Side-chain replacements in a minibinder against an ImmA/IrrE peptidase

The target is an ImmA/IrrE family metallo-endopeptidase from Bifidobacterium: MDGRNVTLDRRMSYECMRRAVELTRPAPHIFEEELPENINGVYDELTHIIIIDPRLNERQKRCTLAHELLHWTHGDARCQSQYDDKAETHVRKETATLLINPFDYIQSERVYEGEAFLVAVDLNVTVGVLEDYRSILEDAPTLAVETKGCPQSSFLASPTLSAALRLHS

The starting design is an 82-residue helical minibinder: MDKERRILEILRKAILSLDISPELKRRYLEQIEAIVRKALPGDPEELIRRLAKLFRKLRPDDPEVEIRWRFIRHAAEIILEE

Predicted structure:
């Protein structure tokens, strides 16, 4: 999996993400093709191909492509059309932390008073990605909270948010 | 030759990954090899058509096989266009 990297920015449109992938070497190939019910996208490690359902809206395509790209960077193989549960959980958490800025999240939750759909739209993600992000916060150990311009990786130490017990709770 | 080997490798791995009997795996691997070696020097569309027919016979109405074929078709087309 050496060399499997693509630089994504949470502000990129779906098309910008596709272009970024096209400029990366090595890179997976991305196709759009209608997929069976309840499948938005799929990555295949055998061929290094991603397929995204073209019927998805912009937010759905963004989140789905980011998710499948992370499977590609990890080299996740499917067994009988399914990824290992740990691999899928890991990628869902990474997708949420990639696409959601913690300061934008805090502000959005305040403004929309926790209404999931409104927050998800504001952050330009799906409700599923928002829920994965909220789940990360609930599972965070009680570690220090970083509130100033912290990067998203610092938010993966969301233990820092909960760990206000050590710093401010 | 390089295209032939690469396409056969992808097809072999795809068949072996399916939940089918070892006898069926051997039979389809033989058919795949014959199709690729006969058709590859010629028309890429003929190769793709023959492979599509094979995958339809393998497990009709199986979503896993249908998705697997979509990946393989795209991969083969990429290799053939190089």
């Amino acid at each position: 999996m050496d060399g499997r990297n693509v630089t994504l920015d949470r502000r990129m449109s779906y098309e910008c993400m596709r272009r970024a992938v096209e400029l990366t070497r090595p890179a997976p190939h991305i196709f759009e093709e209608e997929l069976p019910e309840n499948i938005n996208g799929v990555y295949d490690e055998l061929t290094h191909i991603i397929i995204i359902d073209p019927r998805l809206n912009e937010r759905q395509k963004r989140c789905t492509l980011a998710h499948e790209l992370l499977h590609w960077t990890h080299g996740d193989a499917r067994c009988q059309s399914q990824y290992d549960d740990k691999a899928e959980t890991h990628v869902r958490k990474e997708t949420a932390t990639l696409l959601i800025n913690p300061f934008d999240y805090i502000q959005s939750e305040r403004v929309y008073e926790g209404e999931a759909f409104l927050v998800a739209v504001d952050l330009n993600v799906t409700v599923g990605v928002l829920e994965d992000y909220r789940s990360i916060l609930e599972d965070a150990p009680t570690l220090a909270v970083e509130t100033k311009g912290c990067p998203q990786s610092s938010f993966l130490a969301s233990p820092t948010l909960s760990a206000a017990l050590r710093l401010h709770s | 030759m390089d295209k032939e080997r690469r396409i056969l490798e992808i097809l072999r791995k795809a068949i072996l990954s399916l939940d089918i009997s070892p006898e069926l795996k051997r039979r389809y691997l033989e058919q795949i090899e014959a199709i690729v070696r006969k058709a590859l020097p010629g028309d890429p569309e003929e190769l793709i058509r023959r492979l599509a027919k094979l995958f339809r016979k393998l497990r009709p109405d199986d979503p896993e096989v249908e998705i697997r074929w979509r990946f393989i078709r795209h991969a083969a087309e990429i290799i053939l266009e190089e």

All structures and binding effects here are computed estimates, and confirming them would take experiments.

The binder lays helix 4 across the target's strands and neighbouring loops. Binder F71 sits among target V42, Y43, D44, I49 and I51. Binder R70 and R73 form salt bridges with target E33, while binder H74 hydrogen-bonds to it and rests on target F31. Binder I78 covers target H29 and F31. Binder E64, I67 and A75 meet target Q80, P36 and T47 respectively, and K13 in helix 1 leans on target L46. Every replacement is in the binder, and each trial builds on and is compared with the best design so far.

1. What does E64R+I78Y do to the starting design? Result: It is predicted to destabilize the complex. Both positions lie in helix 4. The binder's E64 rests against target Q80, which arginine only grazes. At 78, tyrosine keeps target H29 but loses F31, suggesting that an aliphatic side chain fits there better than a long, polar-tipped ring. Either replacement could be responsible.

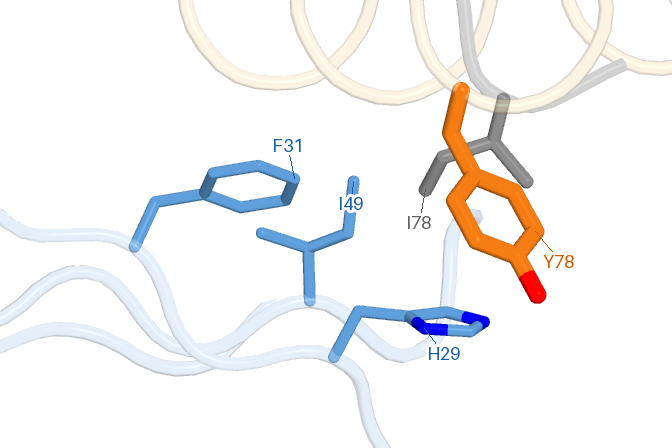
I78Y beside target H29, F31 and I49, with the old side chain gray, the new one orange and target residues blue. Here and below, any dashes link polar atoms that lie close in one sampled model; the text goes by what most predictions agree on, which may be fewer bonds.

2. How does I10V+R68I+F71A+H74F fare? Result: Strong destabilization is predicted, and no reliable bound arrangement emerges. Binder I10 and R68 are only marginal contacts. Alanine at 71, however, cannot fill the largely hydrophobic patch around target I49 and I51, and phenylalanine at 74 cannot hydrogen-bond to target E33. These are the likelier causes.

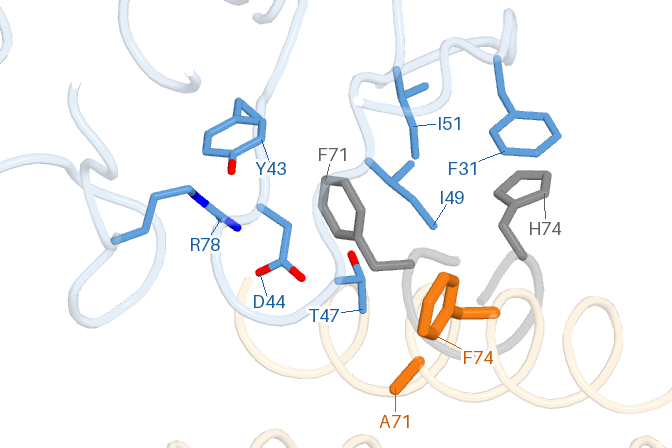
F71A and H74F laid onto the earlier design's pose, near target F31, I49 and I51.

3. What follows from I10A+A14G+F71P+R73N? Result: The set is predicted to destabilize the complex greatly, leaving its geometry uncertain. Proline removes the binder's ring at 71 and tends to disrupt helices, while asparagine lacks the charge that pairs R73 with target E33. Binder positions 10 and 14 make little contact, but shrinking them might weaken helix 1.

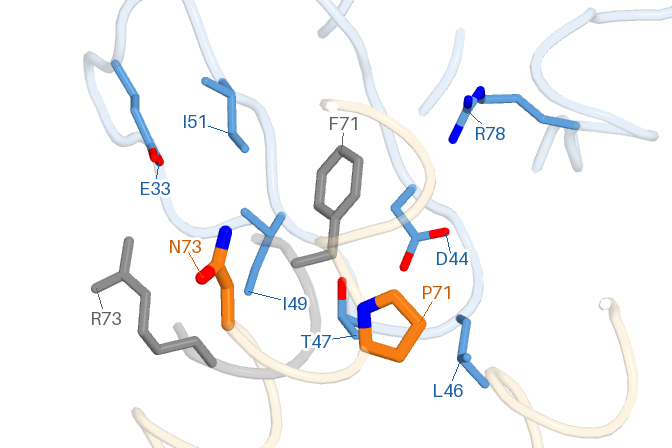
F71P and R73N laid onto the earlier design's pose, near target E33, I49 and I51.

4. What is the effect of R68K+I78L? Result: The pair is predicted to stabilize the complex, and both replacements are carried forward. Binder R68 skims target D44 and L46, whereas lysine makes no lasting contact. Leucine at 78 covers target H29 and F31 just as isoleucine does. The contacts do not explain the gain, though leucine's greater preference for helices may contribute.

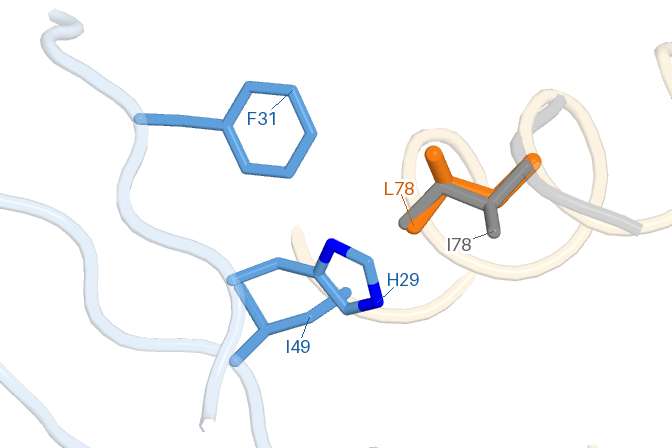
I78L beside target H29, F31 and I49.

5. How does the new best design respond to A14L+F71L+R73Y+A75E? Result: The prediction is a much less stable complex, with no dependable placement of the binder. Tyrosine at 73 gives up the salt bridge to target E33, and leucine at 71 offers less surface than phenylalanine. Glutamate puts bulk and charge where the binder's small A75 meets target T47, and leucine enlarges a fringe position near target L46. Their shares cannot be separated.

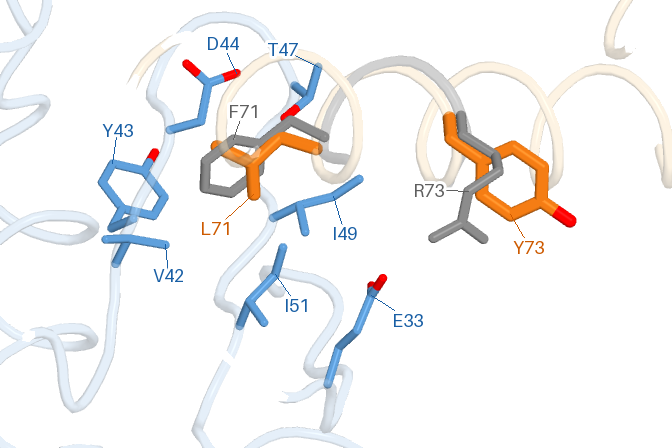
F71L and R73Y laid onto the earlier design's pose, near target E33, V42, I49 and I51.

6. What happens with I10L+H74W? Result: Predicted stability is essentially unchanged, and the pair is not kept. Leucine at binder position 10 turns a glancing touch on target L46 into a firmer one. Tryptophan at 74 preserves both the contact with target F31 and the hydrogen bond to E33. A larger ring seems acceptable here, perhaps because it still carries a hydrogen-bond donor.

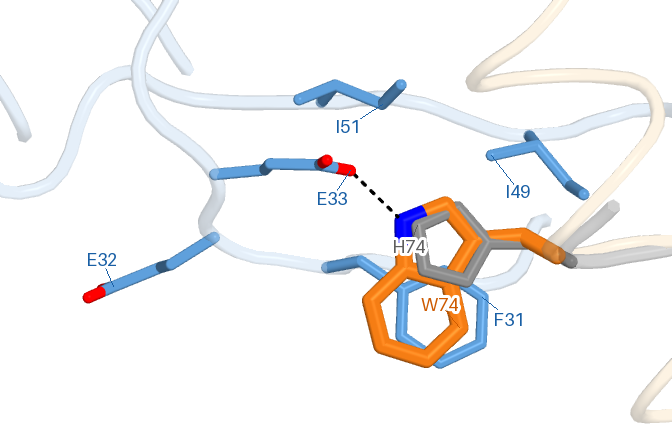
H74W beside target F31, E33 and I51.

7. Where does D19Y+I67T lead? Result: These replacements are predicted to destabilize the complex. Binder position 19, in a loop, only brushes target Q80 before and after. The smaller, more polar threonine at 67 leaves target P36 and just reaches target R78. Binder K68 gains a salt bridge to target D44, while binder E64 loses contact with target S81. Uncovering the nonpolar proline ring is a plausible cost.

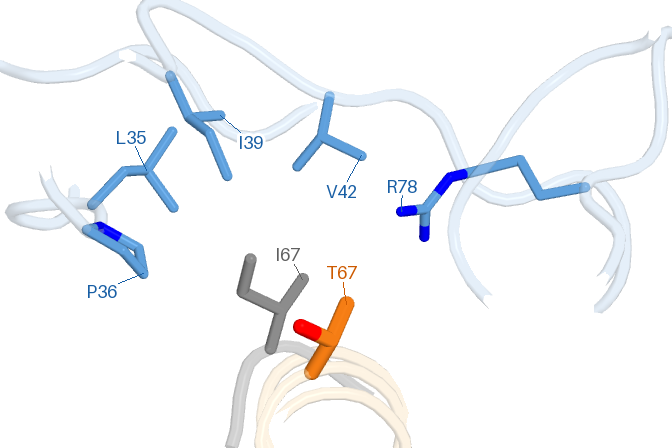
I67T with target P36, I39, V42 and R78.

8. What comes of K13A+F71L+R73H+L78Y? Result: A large loss of stability is predicted. Alanine at binder position 13 still meets target L46. Leucine at 71 holds target D44, I49 and I51 but lets go of V42 and Y43. Histidine at 73 loses the salt bridge to target E33, and tyrosine at 78 again misses target F31. Losses spread along helix 4 probably add up.

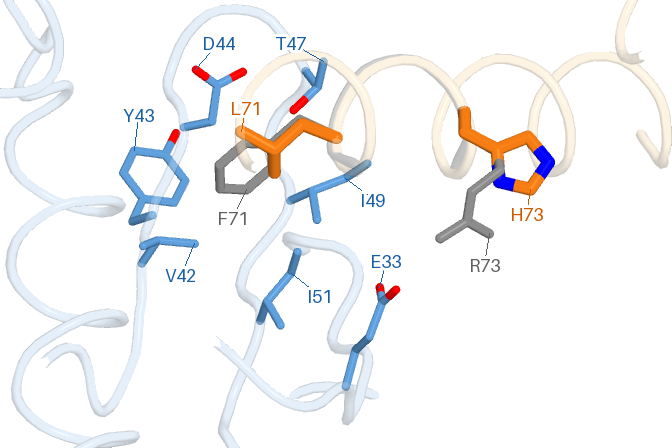
F71L and R73H with target E33, V42, Y43, I49 and I51.

9. What does I10L+E64D do? Result: It is predicted to leave stability about where it is, so neither replacement is adopted. In the best design so far, binder E64 touches and hydrogen-bonds to target S81, and the shorter aspartate does both too. Leucine at 10 only grazes target T47. These conservative replacements preserve the local chemistry, which fits the outcome.

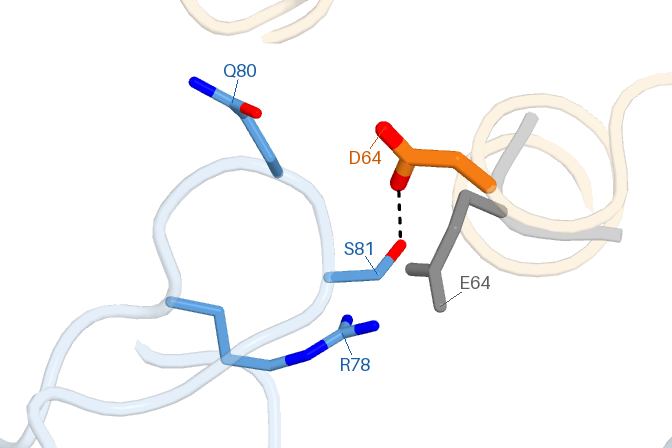
E64D near target R78, Q80 and S81.

10. How does I10N+A14M+I67F+R73H turn out? Result: The complex is predicted to be strongly destabilized. Binder positions 10 and 14 stay peripheral. Phenylalanine at 67 extends from target P36 to I39 and V42, and binder F71 picks up target T47. However, histidine at 73 loses its hold on target E33, binder R70 no longer lies against that residue, and binder E64 slips off target S81. The added nonpolar contact apparently cannot make up for these losses.

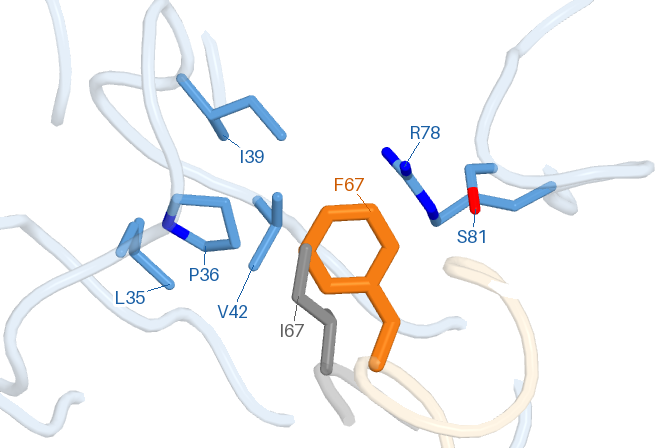
I67F with target P36, I39 and V42.

11. What is the outcome of I67D+H74Y? Result: Destabilization of the complex is predicted. Tyrosine at binder position 74 retains target F31 and the hydrogen bond to E33, and it reaches target I51, as does binder R70. Aspartate at 67 trades target P36 for a salt bridge with target R78. Binder E64 loses contact with target S81, and binder R70 loses its hydrogen bond to the backbone of target E34. As in trial 7, a polar residue at 67 is the likelier culprit.

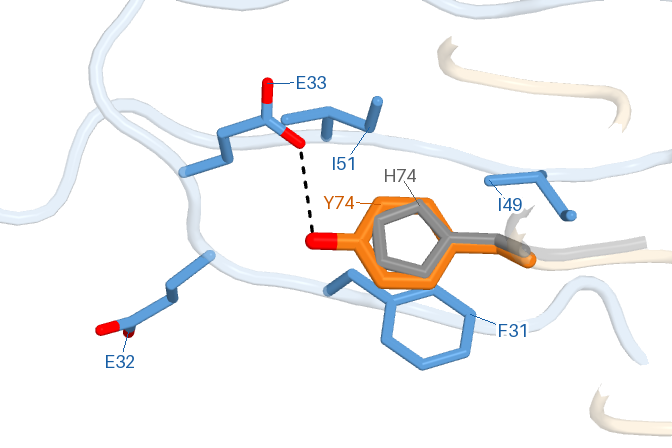
H74Y beside target F31, E33 and I51.

12. What happens with K13Q+E64D+R70L+F71I? Result: Together they are predicted to stabilize the complex, and all four are carried forward. Glutamine at binder position 13 keeps target L46, while aspartate at 64 leaves target S81 and only skims Q80. Leucine at 70 stays against target E33 but gives up arginine's salt bridge and backbone hydrogen bond. Isoleucine at 71 keeps target D44 and I49, gains T47, and loses V42, Y43 and I51. Elsewhere, binder I10, E66 and I67 gain contact with target T47, P36 and I39 respectively. The binder may be settling into a closer overall fit, but no single replacement can take the credit.

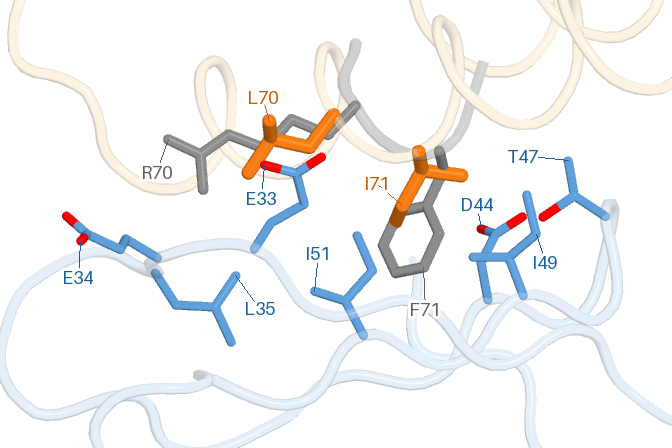
F71I and R70L with target E33, D44, T47 and I49.

13. How does this design take E9L+I10V+I67V+L70D? Result: A steep fall in stability is predicted, and the binding mode is unresolved. Binder E9 is marginal, but the valines shorten side chains that now fit against the target: I10 on target T47, and I67 on target P36, I39 and V42. Aspartate at 70 would also put a negative charge beside target E33, probably causing repulsion.

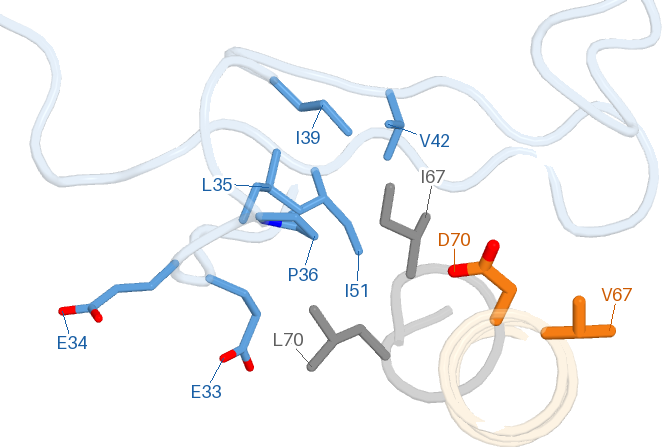
I67V and L70D laid onto the earlier design's pose, near target E33, P36, I39 and V42.

14. What about E9M+I10N+Q13D+R73N? Result: This set is predicted to destabilize the complex severely, with no trustworthy bound structure. Binder position 9 has little contact to lose, but asparagine at 10 and aspartate at 13 bring short polar groups to target T47 and the hydrophobic L46. Asparagine at 73 removes the remaining salt bridge to target E33. Both helices may therefore lose their grip.

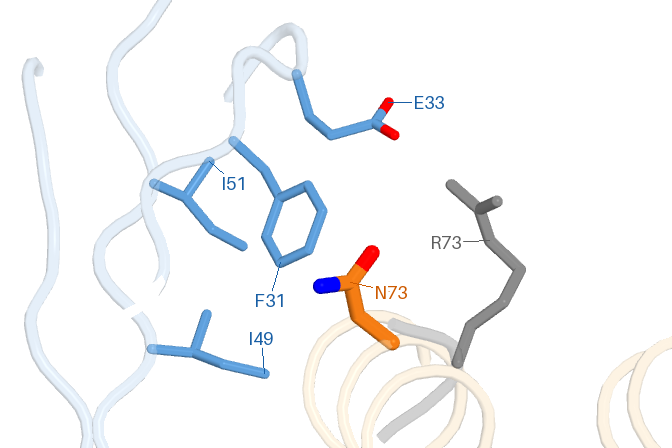
R73N laid onto the earlier design's pose, near target F31 and E33.

15. What is the effect of P63V+R73Q? Result: The pair is predicted to make the complex less stable. Valine at binder position 63 touches target P36 as proline does. Neutral glutamine at 73 makes no sustained contact, and binder L70 also comes away from target E33. This is the clearest sign that the salt bridge matters, although R73 is never replaced alone.

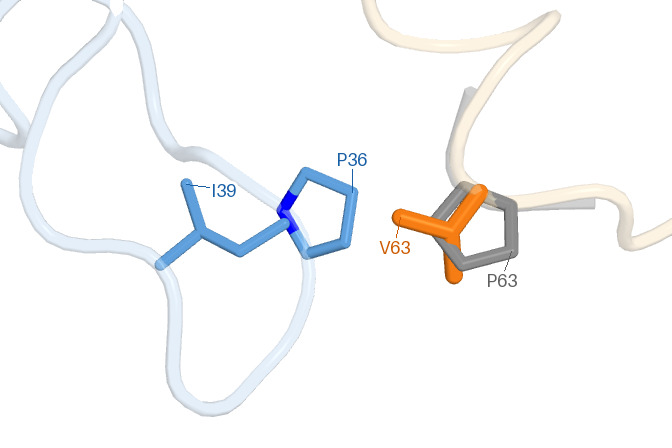
P63V beside target P36 and I39.

16. What does E46R+E81A do? Result: No appreciable change in stability is predicted, and the pair is not kept. Binder positions 46, in helix 3, and 81, in helix 4, make no persistent contact with the target before or after, which probably explains why changing their charges matters so little.

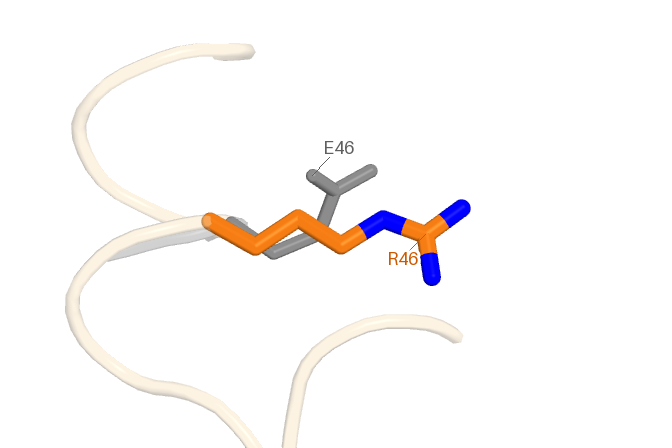
E46R, with no target residue close enough to be drawn.

The best design overall comes from trial 12. It carries K13Q+E64D+R68K+R70L+F71I+I78L and is predicted, with a confidently modelled interface, to form a far more stable complex than the starting design: MDKERRILEILRQAILSLDISPELKRRYLEQIEAIVRKALPGDPEELIRRLAKLFRKLRPDDPDVEIKWLIIRHAAELILEE

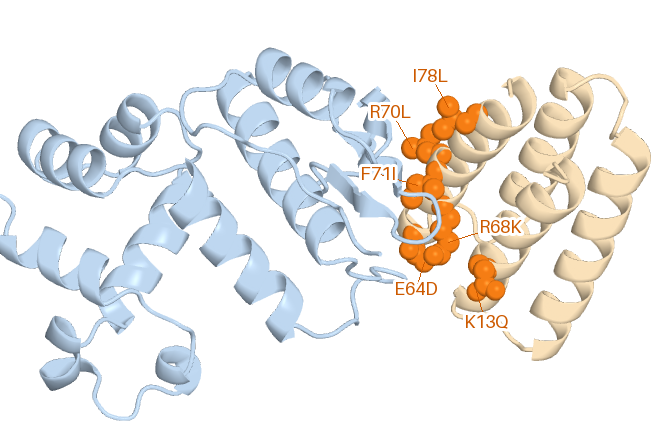
The final complex, with the target pale blue, the binder pale orange and the side chains that differ from the start as orange spheres.

For this target, the predictions favor a helix with nonpolar side chains along the binding face and polar partners for target E33. On the binder, they favor isoleucine at 67 for target P36, I39 and V42, and leucine at 78 for target H29 and F31. Position 71 appears to need a substantial hydrophobic side chain near target I49, with isoleucine alongside L70 the best combination tried. Arginine at 73 supplies the salt bridge to target E33, and every variant lacking it fares worse. Position 74 suits a ring that can cover target F31 and hydrogen-bond to E33, such as histidine or tryptophan. Binder A75, I10 and Q13 add support at target L46 and T47, and binder P63 and E66 at target P36.

The predictions argue against polar residues at binder position 67, an acid at 70, alanine or proline at 71, and tyrosine at 78. Each appears only in combination with other replacements, so these cautions are inferences.